# Design review: an antibody Fv against a Nocardiopsaceae anti-sigma factor antagonist

The target was an anti-sigma factor antagonist from Nocardiopsaceae.

Target sequence: MTSDISIRRENGVAVVTPVGEMDAVTSPALAEALDEVLSEGPEGVVVAFDKVGFCDSRCIGVLVAAFRQARDLGVGLVIAEPQQQVNRLFVIAGIDQVIPIMESVGKAVSSFAEAG

Starting Fv, numbered sequentially along each chain: VH: EVQLVESGGGLVQPGGSLRLSCAASGFTFSKDIMNWVRQAPGKGLEWVGEIEQLALFITTHYAESVKGRFTISRDDSKNSLYLQMNSLKTEDTAVYYCARRITYRDLRRSRDLWADPWGQGTTVTVSS VL: DIVMTQTPLSLSVTPGQPASISCKSSQSLNGRYASRRINWVLQKPGQSPQRLIYEASKRFSGVPDRFSGSGSGTDFTLKISRVEAEDVGVYYCMQVGSPSTFGQGTKLEIK

All structures and outcomes described here came from computation, and none was measured in an experiment.

## Variant 1

The binder's light chain received phenylalanine in place of L:Tyr33, alanine in place of L:Arg37 and aspartate in place of L:Gly97. The tyrosine had rested on the target's Gly74, the arginine had hydrogen-bonded to the backbone of the target's Asp72, and the glycine had grazed Asp72.

Predicted affinity was far lower, so the starting design stayed. The variant could not be placed reliably on the target. Removing a positive charge beside Asp72 while adding a negative one was a plausible cause, though no mutation was isolated.

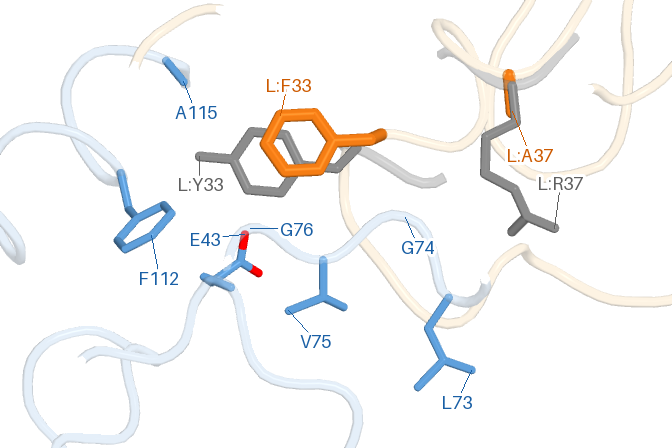
Phenylalanine in place of L:Tyr33 and alanine in place of L:Arg37, laid onto the earlier pose near Glu43, Leu73 and Gly74, with old side chains gray, new ones orange and target residues blue. In every panel, a dashed line is a polar contact in that particular model; the text goes by what most predictions agree on, which may be fewer bonds.

## Variant 2

This variant had leucine in place of H:Arg108 and lysine in place of L:Arg32 (H: and L: mark the binder's chains, and target residues have no prefix). H:Arg108 had only brushed Met102. L:Arg32 had formed a salt bridge with Glu43, bonded to the Phe112 backbone and touched Ala115 and Gly116.

It ranked about the same and was not kept. The leucine lay against Val78 and Phe112, while the lysine held only the salt bridge, so a gain may have offset a loss.

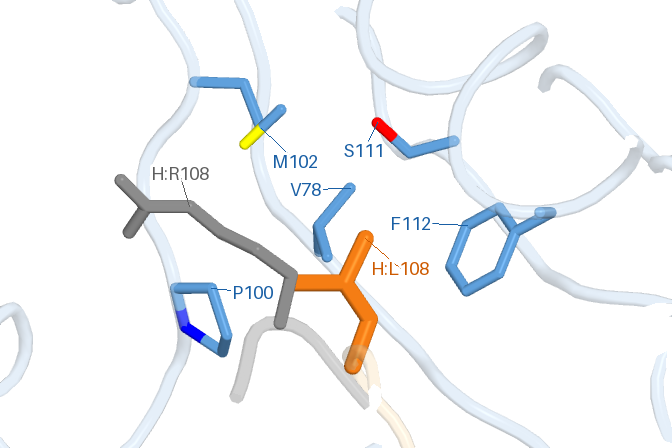
Leucine in place of H:Arg108, with Val78, Met102 and Phe112.

## Variant 3

The mutations were valine in place of H:Leu54, leucine in place of H:Arg108 and tryptophan in place of H:Ser110. H:Leu54 had contacted Val64, Arg68 and Val98, the arginine had grazed Met102, and the serine had lacked a steady partner.

The modelled interaction got stronger, making this the best design so far. The valine added Phe67 to its predecessor's contacts, and H:Leu108 settled on Ser111 and Phe112. The tryptophan lay against Phe67 and Arg71 and hydrogen-bonded to the Val98 backbone. As the pose shifted, H:Arg109 bonded to the Glu43 backbone and L:Arg37 formed a salt bridge with Asp72. Covering more nonpolar surface probably helped, but the credit could not be divided.

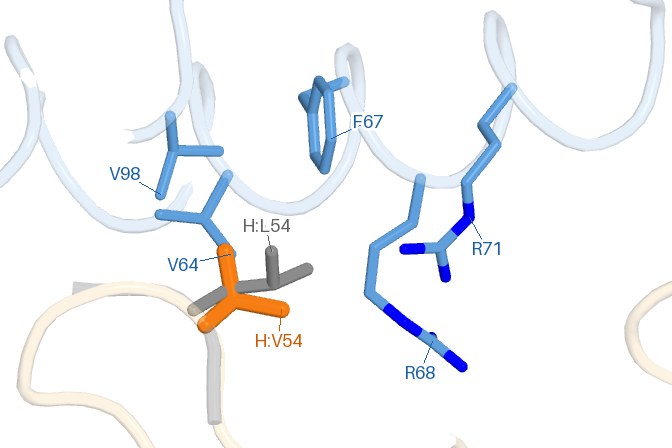
Valine in place of H:Leu54, with Val64, Phe67, Arg68 and Val98.

## Variant 4

Proline in place of H:Trp110 was paired with asparagine in place of L:Tyr33. The tryptophan had engaged Phe67, Arg71 and Val98, and the tyrosine had rested on Gly74.

The result was a poorer predicted binder and was set aside. Proline touched the Gly74 to Gly76 stretch instead, and the asparagine found no steady partner. H:Leu108 reached Ala115, but H:Val54 left Phe67, and the recently gained bonds of H:Arg109 and L:Arg37 disappeared. Losing either aromatic ring could have loosened the fit.

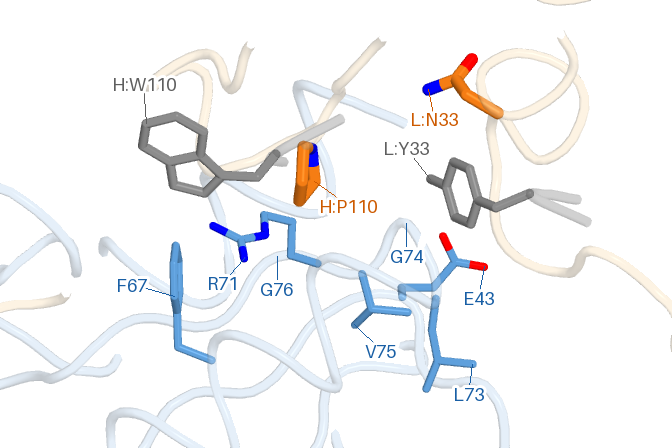
Proline in place of H:Trp110 and asparagine in place of L:Tyr33, with Phe67, Arg71 and Gly74.

## Variant 5

Here proline in place of H:Trp110 came with lysine in place of L:Arg32. The tryptophan had spanned Phe67, Arg71 and Val98, while the arginine had paired with Glu43.

By the model, this variant was less likely to bind, and variant 3 stood. Lysine preserved the salt bridge. In a shifted pose, proline met Arg71 and Gly74 to Gly76, and H:Leu107 reached Pro100. Proline, which restricts the backbone and lacks an amide hydrogen, was the likelier cause.

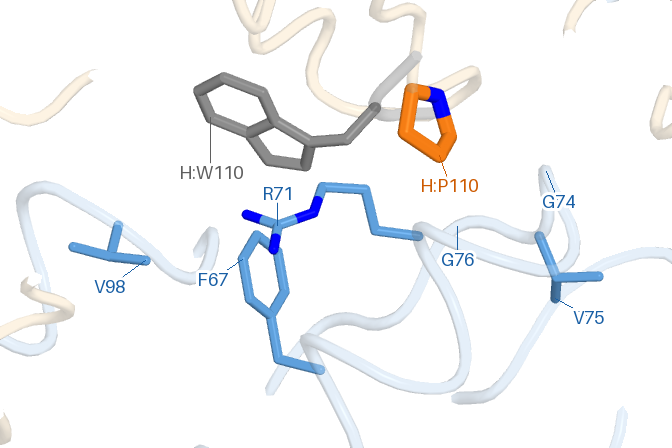
Proline in place of H:Trp110, with Phe67, Arg71, Val75 and Val98.

## Variant 6

This variant combined leucine in place of H:Ala55, proline in place of L:Asn30 and lysine in place of L:Arg32. The alanine had sat on Gly94 and Ile95, the asparagine had skimmed Gly41 and Leu73, and the arginine had paired with Glu43.

Predicted affinity was essentially unchanged, and nothing was carried forward. Leucine added Val98, proline rested on Leu73, lysine kept the salt bridge, and H:Arg105 reached Pro100. These gains may have been cancelled as H:Leu56 lost its packing and backbone bond with Ala93, and H:His61 its bond to Arg68.

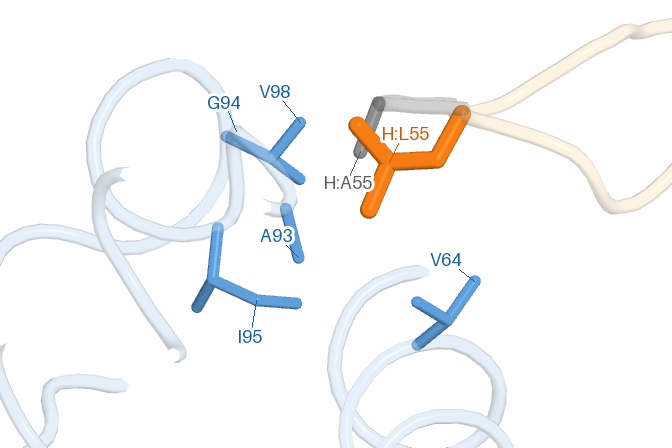
Leucine in place of H:Ala55, with Ala93, Gly94, Ile95 and Val98.

## Variant 7

Proline was introduced in place of both H:Trp110 and L:Asn30. The former had contacted Phe67, Arg71 and Val98, and the latter had just reached Gly41 and Leu73.

The pair ranked worse than variant 3 and was dropped. L:Pro30 met Leu73, and H:Pro110 lay on Arg71 and Gly74 to Gly76. The pose moved, gaining contacts at Pro100 and Ala115 but losing others at Phe67, Ala93 and Arg68. Since L:Pro30 had appeared in a neutral variant, a reshaped CDR-H3 loop seemed the better explanation.

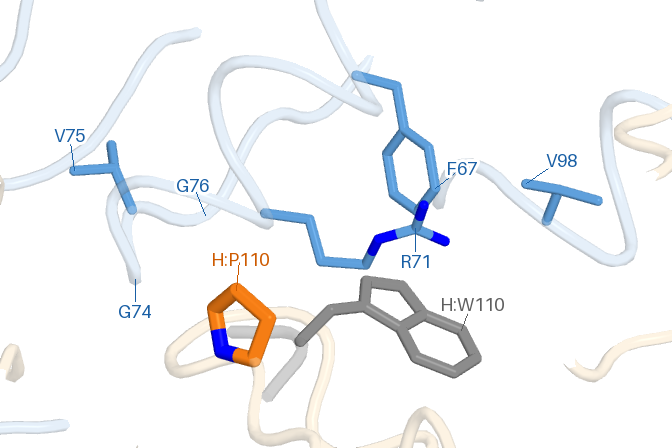
Proline in place of H:Trp110, with Phe67, Arg71 and Gly74 to Gly76.

## Variant 8

CDR-H3 received aspartate in place of H:Trp110 and asparagine in place of H:Asp112. The tryptophan had covered Phe67 and Arg71 and bonded to Val98. H:Asp112 had formed a salt bridge with Arg71 while sitting close to the like-charged Asp72.

Predicted affinity was higher, and this became the best design so far. H:Asp110 still lay against Phe67 and Arg71, whereas H:Asn112 only grazed Arg71 and Asp72. H:Arg105 took over the Val98 backbone bond and rested on Pro100, although H:Val54 left Phe67 and H:Arg101 lost its salt bridge with Asp72. Moving the negative charge away from Asp72 while keeping it near Arg71 may have helped. A large ring at H:110 was evidently dispensable in this combination.

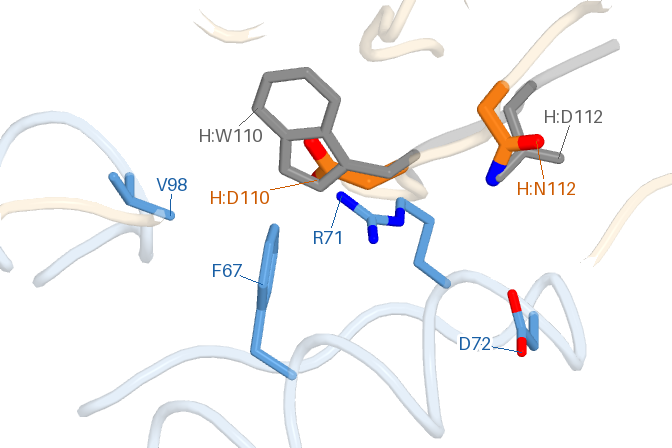
Aspartate in place of H:Trp110 and asparagine in place of H:Asp112, with Phe67, Arg71 and Asp72.

## Variant 9

Tyrosine in place of H:Arg109 was tested with glycine in place of L:Leu29. The arginine had held Glu43 through a salt bridge and a bond to its backbone, and the leucine had made no steady contact.

This was a better predicted binder and took over as the best design so far. Tyrosine hydrogen-bonded to both the backbone and side chain of Glu43 and nestled against Val75, Gly76, Phe112 and Ala115. The salt bridge between H:Arg101 and Asp72 returned. The tyrosine probably helped by combining polar bonds with ring packing. Glycine also had no steady contact, but an indirect effect could not be excluded.

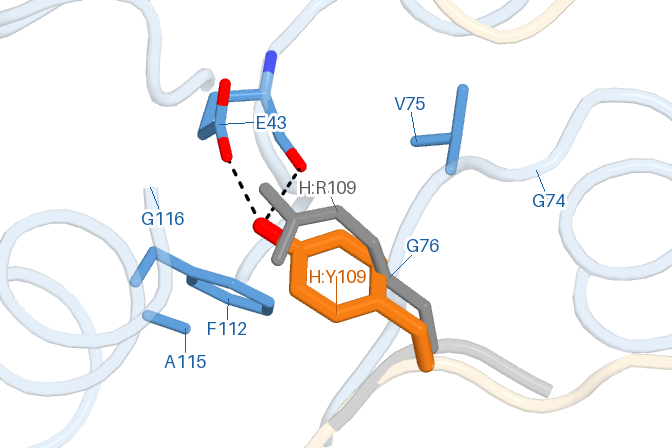
Tyrosine in place of H:Arg109, with Glu43, Val75, Phe112 and Ala115.

## Variant 10

CDR-H2 received leucine in place of H:Phe57 and tryptophan in place of H:Thr59. The phenylalanine had covered Ile60 and Gly61, and the threonine had scarcely reached Arg68.

The ranking hardly moved, so variant 9 remained. Leucine touched Val64 instead, and tryptophan lay along Val64, Ala65 and Arg68. The pair seemed to trade one patch of helix surface for another.

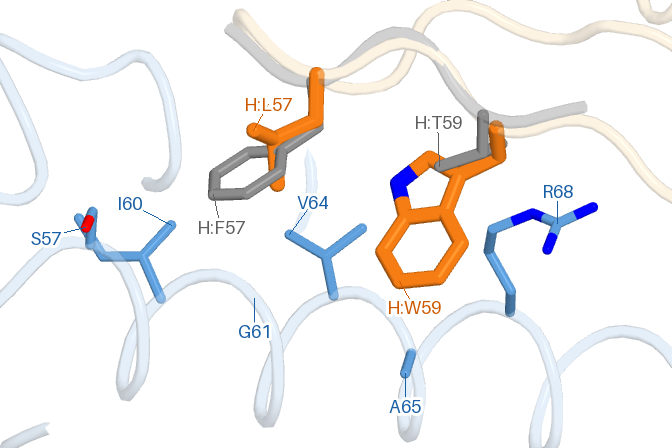
Leucine in place of H:Phe57 and tryptophan in place of H:Thr59, with Ile60, Gly61, Val64 and Arg68.

## Variant 11

The mutations were leucine in place of H:Ala55, proline in place of H:Asp110 and glutamine in place of L:Arg37. The alanine had touched Gly94 and Ile95, the aspartate Phe67 and Arg71, and the arginine had leaned on Asp72 and bonded to its backbone.

The modelled interaction got weaker, and the variant was discarded. Leucine added Val98, proline added Val75, and glutamine kept only the backbone bond. H:Phe57 gained Val64, but H:Leu56 left Ala93 and H:Arg105 lost its Val98 bond. Because proline still touched Phe67, lost charge complementarity or altered loop shape was a more plausible cause than lost packing there.

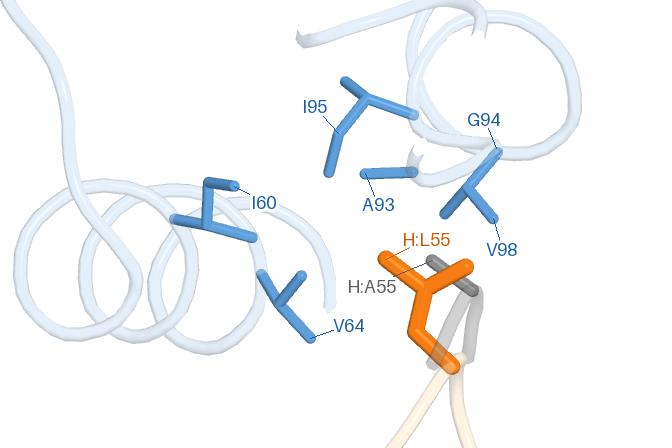
Leucine in place of H:Ala55, with Val64, Ala93, Ile95 and Val98.

## Variant 12

This variant carried proline in place of H:Asp110, which had lain against Phe67 and Arg71, and lysine in place of L:Arg32, which had paired with Glu43.

It ranked worse, leaving variant 9 ahead. Lysine retained the salt bridge and also pressed on Glu43 and Gly116. Proline exchanged Phe67 for Gly74 and Val75, H:Ala55 left Gly94, and H:Arg101 now sat near the like-charged Arg71. The aspartate may have been easing repulsion between those arginines.

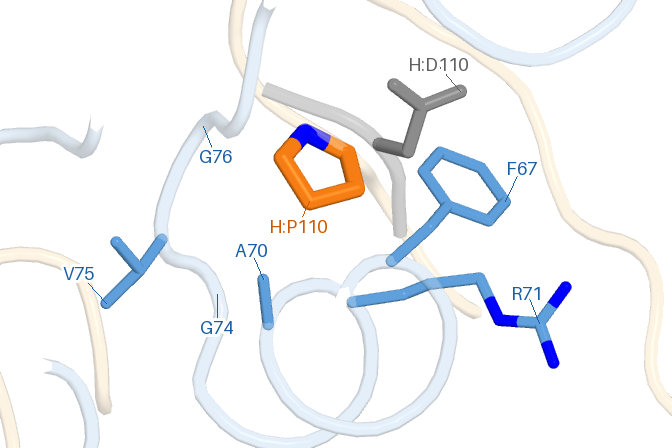
Proline in place of H:Asp110, with Phe67, Arg71, Gly74 and Val75.

## Variant 13

Proline in place of H:Asp110 was combined with glutamine in place of L:Arg37. The aspartate had contacted Phe67 and Arg71, and the arginine had held Asp72.

Predicted affinity was much lower, and neither mutation was kept. Proline sat on Arg71, Gly74 and Val75, and glutamine touched Asp72 without the backbone bond. H:Asn112 gained a bond to the Arg71 backbone, but H:Arg101 came near Arg71, H:Arg105 lost its Val98 bond and H:Tyr109 left Val75 and Gly76. The disturbance appeared to spread through CDR-H3.

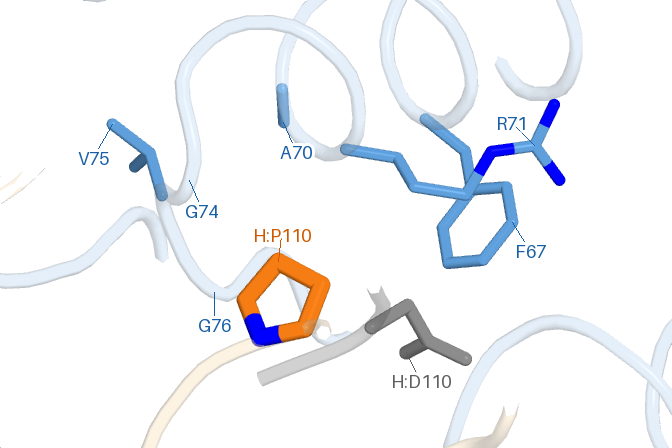
Proline in place of H:Asp110, with Phe67, Ala70, Arg71 and Gly76.

## Variant 14

Proline went in place of both H:Asp110 and L:Asn30, with asparagine in place of L:Tyr33. The aspartate had touched Phe67 and Arg71, L:Asn30 had grazed Leu73, and the tyrosine had bonded to Glu43 and rested on Gly74.

The model made this variant far less likely to bind, and it was not adopted. L:Pro30 met Ser39, Gly41 and Leu73, and L:Asn33 traded the Glu43 bond for one to the Gly74 backbone. CDR-H3 changed much as in variant 13, with an added bond from H:Tyr109 to the Phe112 backbone. That repeated pattern cast suspicion on the shared H:Pro110.

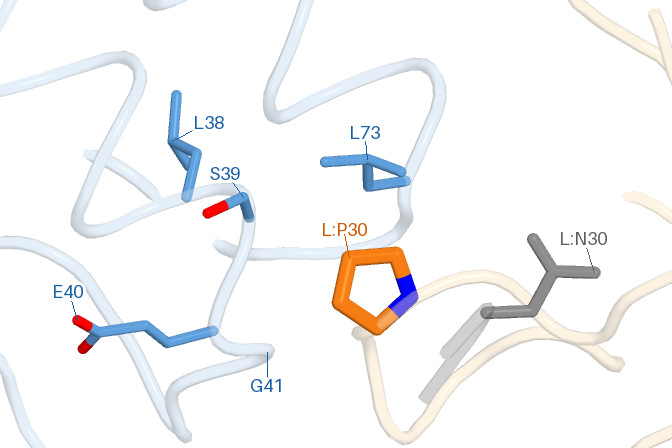
Proline in place of L:Asn30, with Ser39, Gly41 and Leu73.

## Variant 15

Two charges were reversed, with arginine in place of H:Glu50 and glutamate in place of H:Arg105. H:Glu50 had formed a salt bridge with Arg68, and H:Arg105 had bonded to the Val98 backbone and rested on Pro100.

The variant ranked far worse and was dropped. No dependable pose emerged, so contacts could not explain the result. Chemically, arginine would be expected to repel Arg68, and glutamate could not donate a hydrogen bond to a backbone carbonyl.

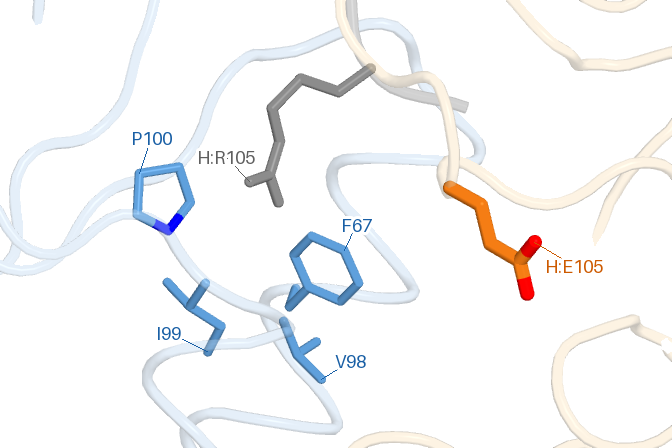
Glutamate in place of H:Arg105, laid onto the earlier pose near Phe67, Val98 and Pro100.

## Variant 16

The heavy chain received leucine in place of H:Ala55, arginine in place of H:Tyr109 and proline in place of H:Asp110. The alanine had touched Gly94 and Ile95, and the aspartate Phe67 and Arg71. The tyrosine had linked Glu43 with Val75, Gly76, Phe112 and Ala115.

A much poorer predicted binder resulted, and it was not kept. Arginine engaged only Ala115, proline lay on Arg71 and Gly74 to Gly76, and H:Arg105 lost Val98 and Pro100. Leucine added Val98 and its neighbors gained packing at Val64 and Arg68, but H:Leu56 again left Ala93. The CDR-H3 losses probably outweighed those gains.

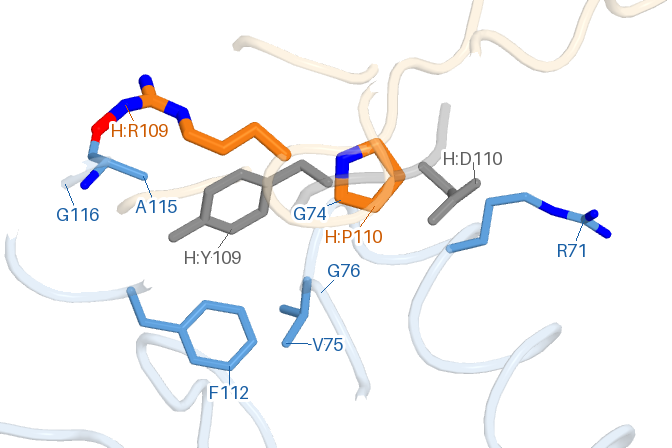
Arginine in place of H:Tyr109 and proline in place of H:Asp110, with Arg71, Val75, Phe112 and Ala115.

## The resulting design and what the predictions favored

Variant 9 was the best overall and ranked far better than the start, with a moderately confident predicted interface. It carried H:Val54, H:Leu108, H:Tyr109, H:Asp110, H:Asn112 and L:Gly29.

Final sequence: VH: EVQLVESGGGLVQPGGSLRLSCAASGFTFSKDIMNWVRQAPGKGLEWVGEIEQVALFITTHYAESVKGRFTISRDDSKNSLYLQMNSLKTEDTAVYYCARRITYRDLLYDRNLWADPWGQGTTVTVSS VL: DIVMTQTPLSLSVTPGQPASISCKSSQSGNGRYASRRINWVLQKPGQSPQRLIYEASKRFSGVPDRFSGSGSGTDFTLKISRVEAEDVGVYYCMQVGSPSTFGQGTKLEIK

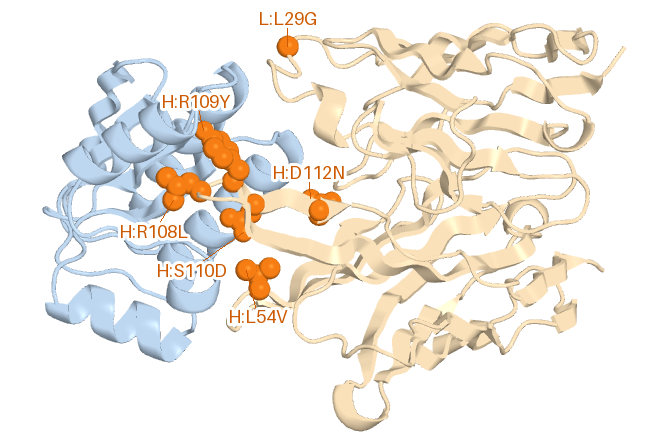
The whole final complex, with the target pale blue, the binder pale orange and side chains that differ from the start as orange spheres.

The predictions favored complementary charges along the target's central contact helix: acidic H:Glu50 and H:Glu52 facing Arg68, H:Glu52 and H:Asp110 by Arg71, basic H:Arg101 and L:Arg37 at Asp72, and a neutral residue at H:112. They favored nonpolar side chains from H:54 to H:57 over Ile60, Val64, Ala93, Ile95 and Val98, and leucine at H:108 against Phe112. Tyrosine at H:109 offered both a ring for packing and hydrogen bonding to Glu43, which L:Arg32 and L:Tyr33 also held. H:Arg105 supplied a donor for the Val98 backbone.

The predictions most consistently disfavored proline at H:110: every variant carrying it ranked worse, although it was never tested alone. They also disfavored the paired charge reversal at H:50 and H:105, and every combination that replaced L:Tyr33 or L:Arg37. Variants with extra bulk at H:55 or H:59 made new contacts but gave up existing ones, and showed no gain in predicted affinity.